The site on the assimilatory nitrite reductase subunit posed a mixed chemical problem. Methionine and leucine side chains, which favor nonpolar cover, lay among charged groups and backbone atoms, which need water or polar partners. A helical minibinder had to accommodate both.

Target sequence: MTTHTSYSFVEAGTLQDYMPRLGKIVHIGQKEIAVFRLSDDRVFALNNQSPHKKGGPLCEGMISGHYLFDPLYDWKIDLTTGLVQAPDSGQVRTYPVLVEDNKVRIGFPAET

Starting binder: MPSRRLREALGEAAAEVRRQFRRTGRRYREVEAEGKDPALAERLRRHLEFLDAALDALERALQ

Structure prediction before any mutation:
């Protein structure tokens, strides 16, 4: 690894706080994070801001498989990468999520 | 694979269920944030769980 990026994990409730398919906004500092729990209990966290130039929230987007469909522009976003799928393009900042003992933690880069 | 007509019907059903999920989800977020009616919040939660299961089934049928 050529960088010294490490993550500080912040408590974001328990798995039961997140209904499958329904996005939830989590406020951490000045950030709005959209958190999605999938039907297989994987949890994804990403910026609550569409990568579209006009912006807009992502938390009301629809989940299908591991994809999130932007609620305003219908862009298809791969939750595992944050990448917008063709024919559109763009990327949403994603954050690592740890689910351990039913606890959900969201990682943010710790500056060193 | 379902026939073309069945795929179209399943697709229309999925679209309607997605609209209901979004609408109910918005209401659930409002009720939960207000914190004044936990019985309603729980009813909305159960409704969302039903709609999610319905979407899972419809999406599997369309594969």
């Amino acid at each position: 690894m050529t960088t010294h990026t490490s993550y500080s994990f912040v408590e974001a409730g328990t798995l039961q706080d997140y209904m499958p398919r329904l996005g939830k906004i989590v406020h951490i500092g000045q950030k709005e994070i959209a958190v999605f729990r999938l039907s297989d209990d994987r949890v994804f966290a990403l910026n609550n801001q569409s990568p579209h130039k006009k912006g807009g929230p992502l938390c009301e987007g629809m989940i299908s498989g591991h994809y999130l469909f932007d609620p305003l522009y219908d862009w298809k976003i791969d939750l595992t990468t944050g990448l917008v799928q063709a024919p559109d393009s763009g990327q949403v900042r994603t954050y690592p999520v740890l689910v351990e003992d039913n606890k959900v933690r969201i990682g943010f880069p710790a500056e060193t | 694979m379902p026939s073309r007509r069945l795929r179209e019907a399943l697709g229309e059903a999925a679209a309607e269920v997605r609209r209901q999920f979004r609408r109910t989800g918005r209401r659930y977020r409002e009720v939960e944030a207000e914190g004044k009616d936990p019985a309603l919040a729980e009813r909305l939660r159960r409704h969302l769980e039903f709609l999610d299961a319905a979407l899972d089934a419809l999406e599997r049928a369309l594969q």

Initially, the binder's first helix lay against target M19, R21, L22 and M62, while acidic residues on its second helix paired with target R21. All structures and binding effects here were computed, and none was measured. Each mutant was built on, and compared with, the incumbent, the best design up to that point.

## Mutant 1: A14R

A14R was predicted to be harmless, but offered no clear gain. Neither alanine nor arginine at this first-helix position made steady contact with the target, and the starting design remained the incumbent.

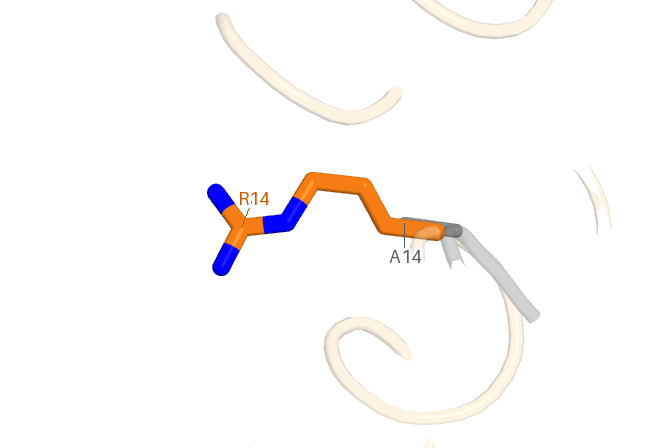
A14R, with no target residue near enough to draw; close-ups show the old side chain in gray, the new in orange and target residues in blue. The close-ups each come from a single predicted structure, whose polar contacts are dashed; the text follows the consensus of the predictions, so the two can differ.

## Mutant 2: F21L and D56E

Together, F21L and D56E were predicted to destabilize the complex severely. Binder F21 had packed against target R21, L22 and M62, and binder D56 had formed a salt bridge with target R21. The mutant could not be placed reliably, and either substitution might have been responsible.

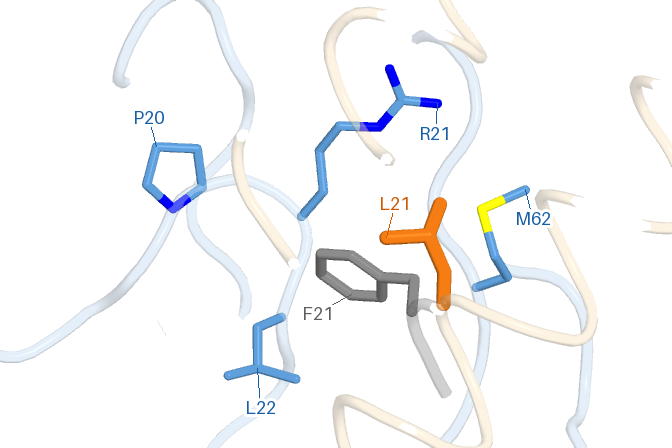
F21L with target P20, R21, L22 and M62.

## Mutant 3: D56E

D56E alone was inferior by the score, and its placement was also uncertain. Glutamate kept the charge but added a methylene, so the bridge to target R21 may have depended on reach. The larger loss in the double mutant suggested that F21L carried its own cost.

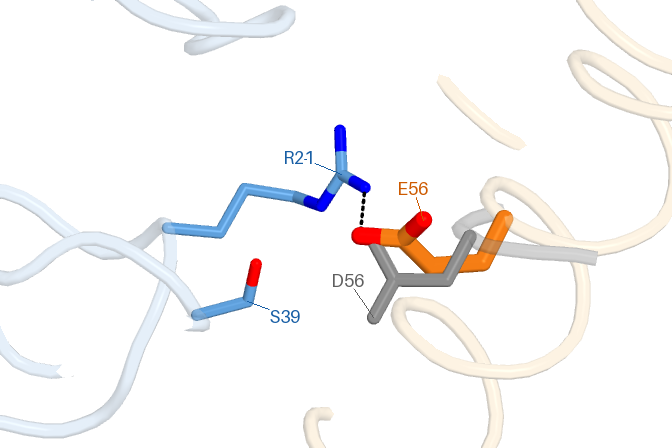
D56E with target R21 and S39.

## Mutant 4: L48D

Predicted affinity decreased sharply with L48D. The second-helix leucine had packed against target M19, and no dependable binding mode emerged without it. A carboxylate probably suited that nonpolar contact poorly, and might also have disturbed the binder's fold.

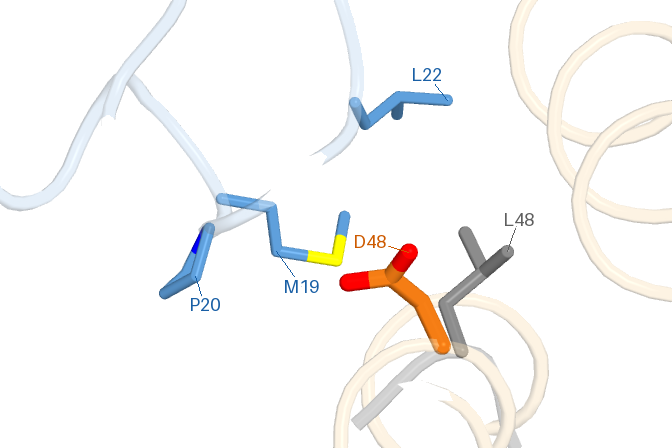
L48D, overlaid on the earlier pose, with target M19, P20 and L22.

## Mutant 5: R22H and Y28I

The pair R22H and Y28I was predicted to be very harmful. Binder R22 had only grazed target E60 and M62, whereas binder Y28 had rested on target M19 and L22. The mutant's position was unresolved, and the two effects could not be separated.

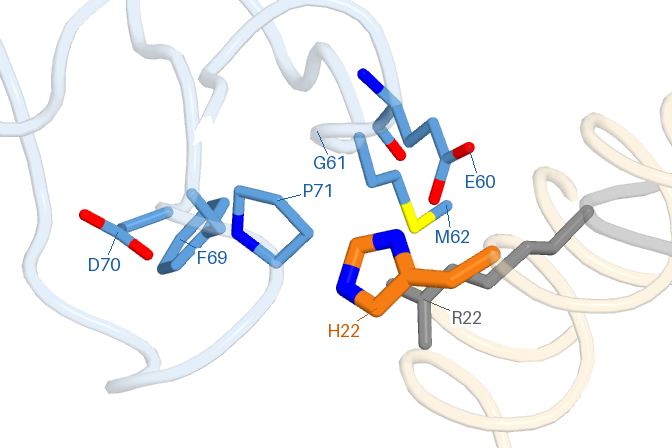
R22H with target residues including E60, G61, M62 and F69.

## Mutant 6: R18F

R18F was predicted to stabilize the complex and became part of the incumbent. The first-helix arginine had packed against target M62; phenylalanine reached both M62 and I63, plausibly giving them better nonpolar cover. Binder S3 and R5 also gained contacts with target D74, although binder F21, Y28 and D56 lost theirs with target M62, M19 and R21, respectively.

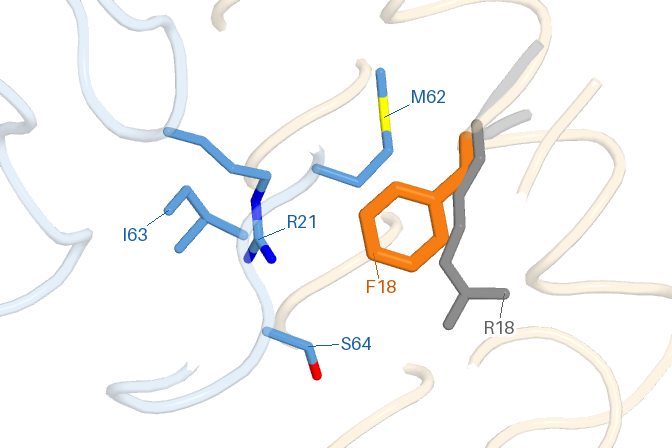
R18F with target R21, M62, I63 and S64.

## Mutant 7: S3H and Y28V

With S3H and Y28V, predicted affinity decreased. Serine in the binder's N-terminal loop had hydrogen-bonded to target D74, but histidine found no steady partner. Valine packed against target M19, where tyrosine had contacted target L22. The pose shifted and binder R5 lost its polar contacts, so no single cause stood out.

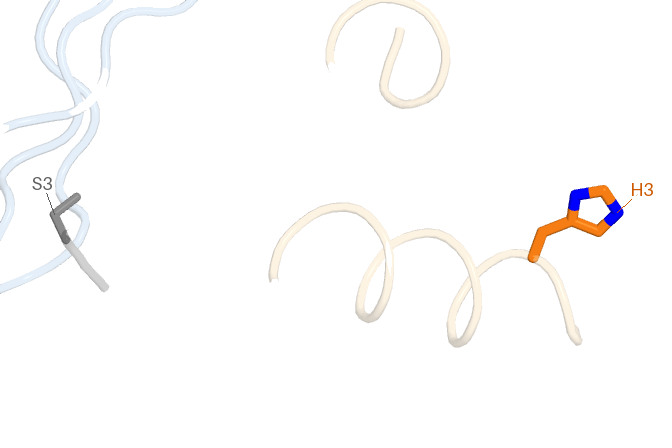
S3H, with the old binder overlaid on the new pose and no target residue near enough to draw.

## Mutant 8: F21Y and G25M

F21Y with G25M was superior by the score, and both were carried forward. Tyrosine kept the phenylalanine's packing against target R21 and L22, while adding packing and a backbone hydrogen bond at target P20. Methionine covered target M19 and L22, where glycine had scarcely reached L22.

The pose shifted, bringing binder F18 against target L22 and G61 and giving up the N-terminal contacts with target D74. Fuller central packing probably outweighed that loss, though neither substitution could be credited alone.

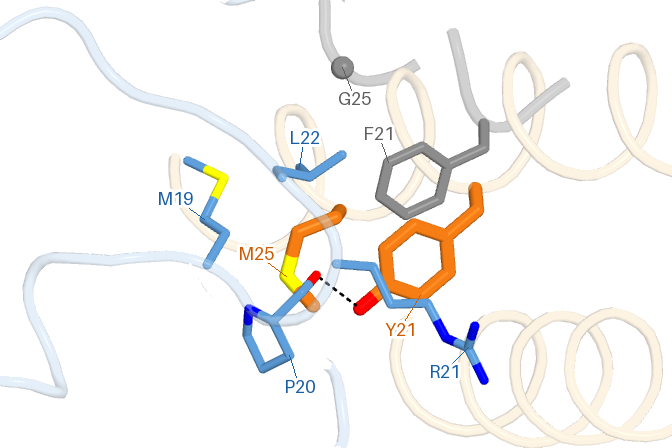
F21Y and G25M with target M19, P20, R21 and L22.

## Mutant 9: R22V

R22V was predicted to destabilize the complex greatly. In the incumbent, this arginine lay against target L22 and held target E60 through a salt bridge and a backbone hydrogen bond. Valine lacked both the reach and the charge, which may explain why no reliable pose was found.

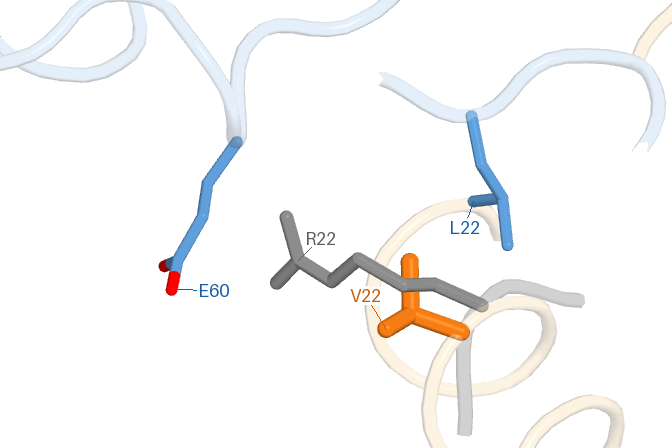
R22V with target L22 and E60.

## Mutant 10: D52W

D52W was predicted to be harmful. The second-helix aspartate had formed a salt bridge and a hydrogen bond with target R21. Tryptophan instead packed against target P20, R21 and S39, while binder Y21 lost its packing on target P20. Added bulk apparently did not repay the lost charge pairing.

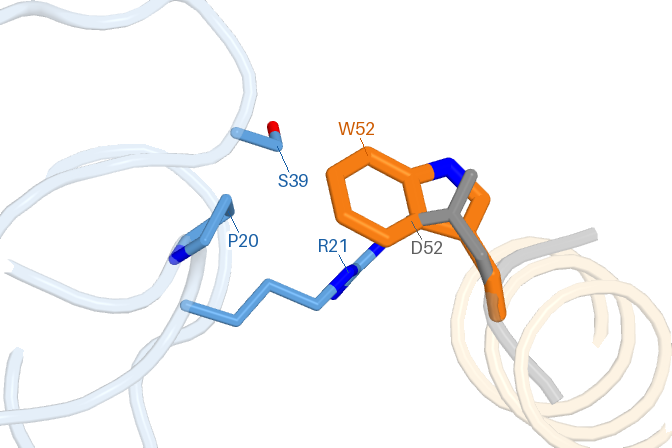
D52W with target P20, R21 and S39.

## Mutant 11: M25Y

M25Y proved inferior by the score. Both side chains packed against target M19 and L22, but with tyrosine, binder Y21 traded packing on target P20 for M19, and binder R26 and R29 lost contacts with target M19 and Q16, respectively. Flexible methionine may have accommodated its neighbors better than a rigid ring.

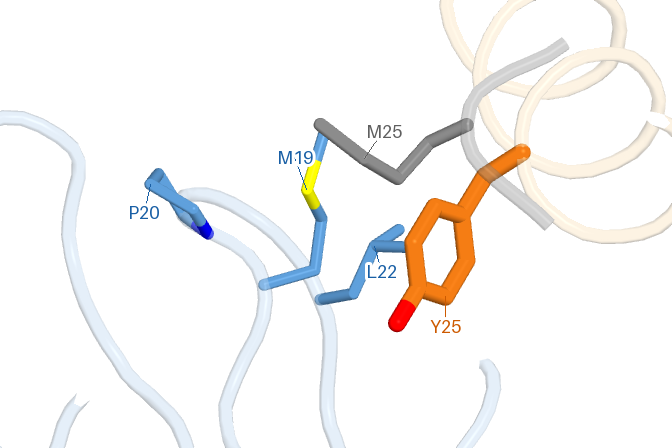
M25Y with target M19, P20 and L22.

## Mutant 12: F18Y and R29D

Combining F18Y and R29D decreased predicted affinity greatly. Binder F18 had covered target L22, G61 and M62. Binder R29 had packed against target M19 and hydrogen-bonded to the backbone of target Q16, despite the like charge of nearby target R37. A buried hydroxyl or the loss of those arginine contacts could have mattered, but the mutant's pose was too uncertain to tell.

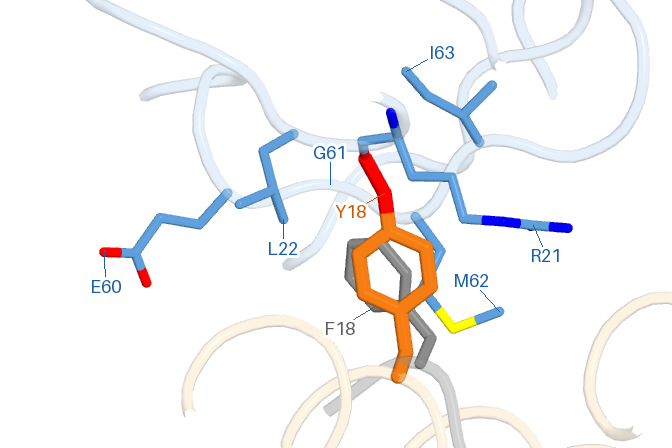
F18Y with target residues including L22, G61, M62 and I63.

## Mutant 13: A14R

On the current incumbent, A14R was predicted to be helpful and was kept. Alanine had only brushed target M62; arginine packed against target M62 and S64 and hydrogen-bonded to S64. The same substitution had been neutral in the starting design, so the intervening changes had probably brought these partners within reach.

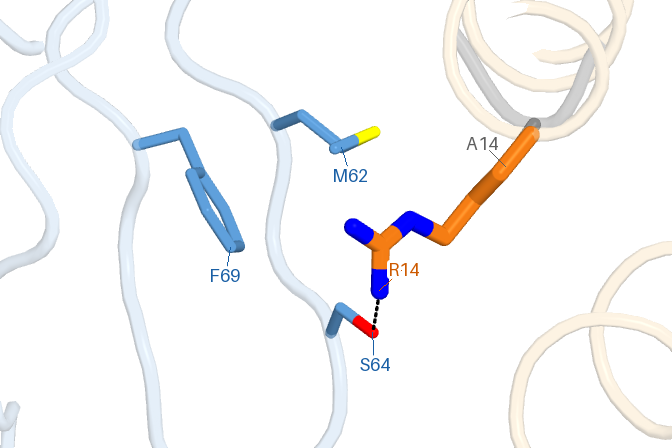
A14R with target M62, S64 and F69.

## Mutant 14: R22A and R29K

R22A with R29K was far inferior by the score. Alanine lost the arginine's bonds to target E60 and hardly reached target L22, and binder R26 also lost its bridge to E60. Lysine stayed on target M19 but lacked the hydrogen bond to target Q16. The earlier R22V result cast suspicion on position 22, without clearing the lysine.

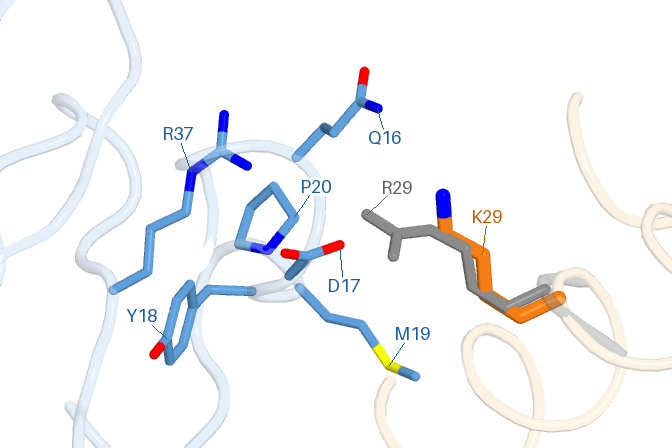
R29K with target residues including Q16, M19 and R37.

## Mutant 15: R14S

Predicted affinity decreased with R14S. Serine still touched target M62 but lost both contacts with target S64, suggesting that length mattered as well as polarity. Binder E59 also exchanged its bridge to target R21 for a hydrogen bond to the backbone of target G65.

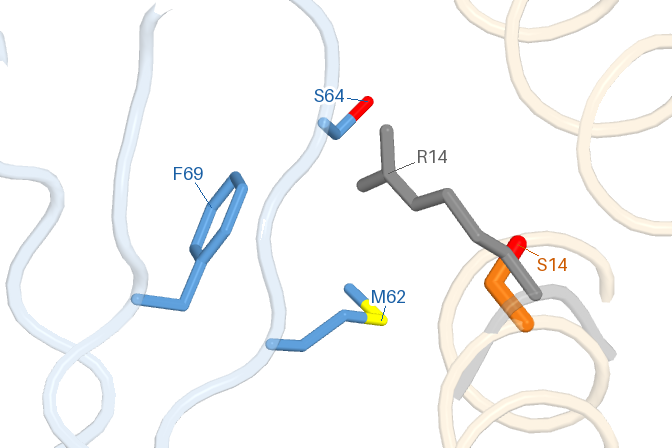
R14S with target M62, S64 and F69.

## Mutant 16: F18R

The reversion F18R was predicted to be highly harmful. Without the ring against target L22, G61 and M62, the binder could not be positioned reliably. This agreed with the earlier gain from R18F and suggested that the patch preferred an uncharged, hydrophobic partner.

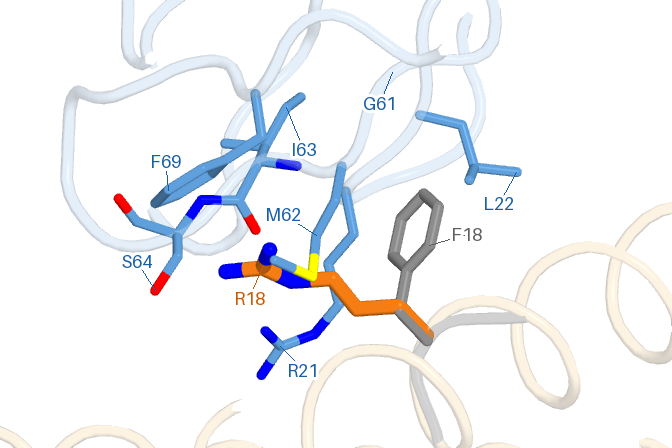
F18R, overlaid on the earlier pose, with target residues including L22, G61 and M62.

## Mutant 17: A15K

A15K left predicted affinity essentially unchanged and was not retained. Alanine had made only glancing contact with target M62, whereas lysine packed against it and formed a salt bridge with target D74. These added contacts did not explain the flat result.

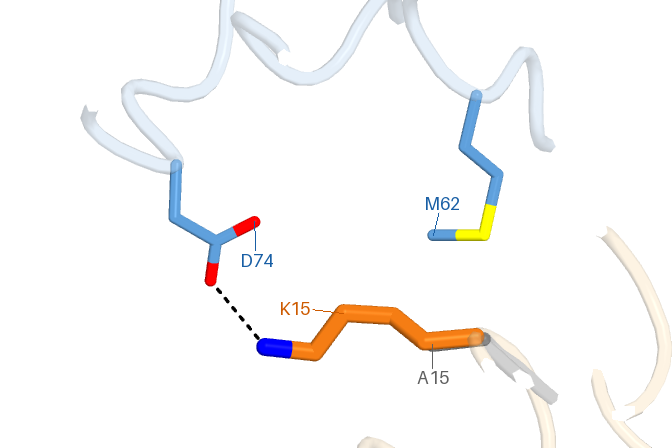
A15K with target M62 and D74.

## Mutant 18: E59R

E59R was predicted to destabilize the complex strongly, and no trustworthy pose emerged. The second-helix glutamate had bridged to target R21 and packed against target S64. Reversing its charge probably turned attraction into repulsion.

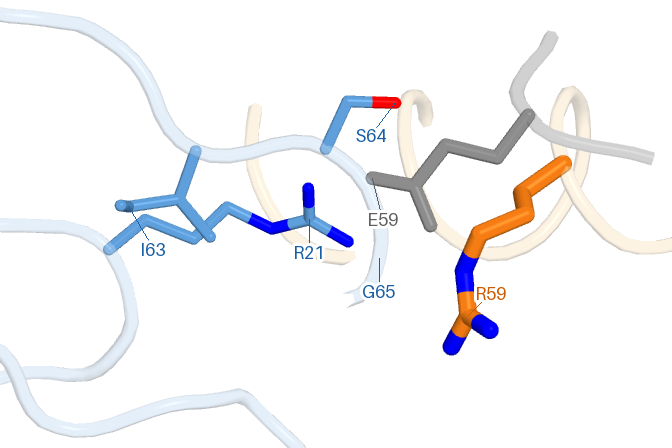
E59R with target R21, I63, S64 and G65.

## Mutant 19: L55V

With L55V, predicted affinity decreased steeply. Valine, like leucine, packed against target R21, and binder E59 even gained hydrogen bonds to target S64 and G65, so the contacts did not account for the loss. Valine's shorter reach or lower helix propensity may have contributed.

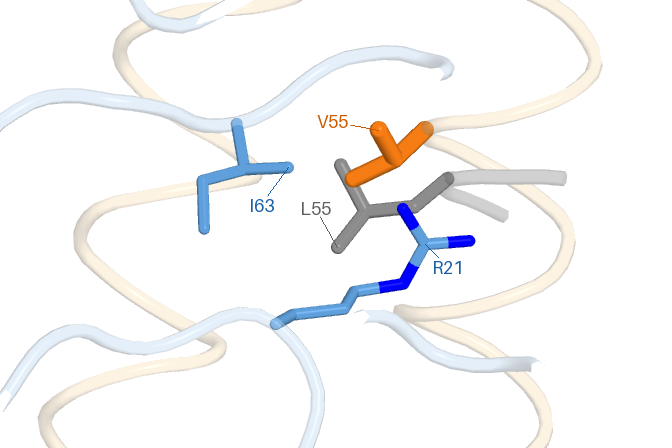
L55V with target R21 and I63.

## The resulting design

Mutant 13 was the best overall, carrying A14R, R18F, F21Y and G25M. It was far superior to the starting design by the score, and its interface was predicted with confidence.

Final binder: MPSRRLREALGEARAEVFRQYRRTMRRYREVEAEGKDPALAERLRRHLEFLDAALDALERALQ

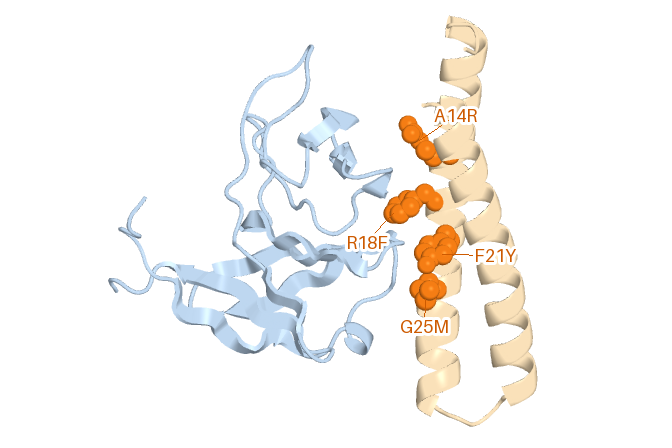
The final complex, with the target in pale blue, the binder in pale orange and side chains differing from the start as orange spheres.

## What the predictions favored

On the first helix, the predictions favored nonpolar cover for target M19, L22 and M62: phenylalanine at binder position 18, plus tyrosine at 21 and methionine at 25, which were introduced together. Long arginines supplied polar contacts, with binder R14 reaching target S64 once the central packing was in place, and binder R22 pairing with target E60. Binder R26 and R29 added contacts with target E60 and Q16, respectively, but were never tested alone.

On the second helix, the predictions favored surrounding target R21 with binder D52, D56 and E59, with leucine at 55 against its side chain. They disfavored removing or reversing those charges, and even the conservative D56E and L55V, both tested on the incumbents of their day. Other changes to avoid were a charge at binder position 18 or 48, a short side chain at 14 or 22, and tyrosine at 25.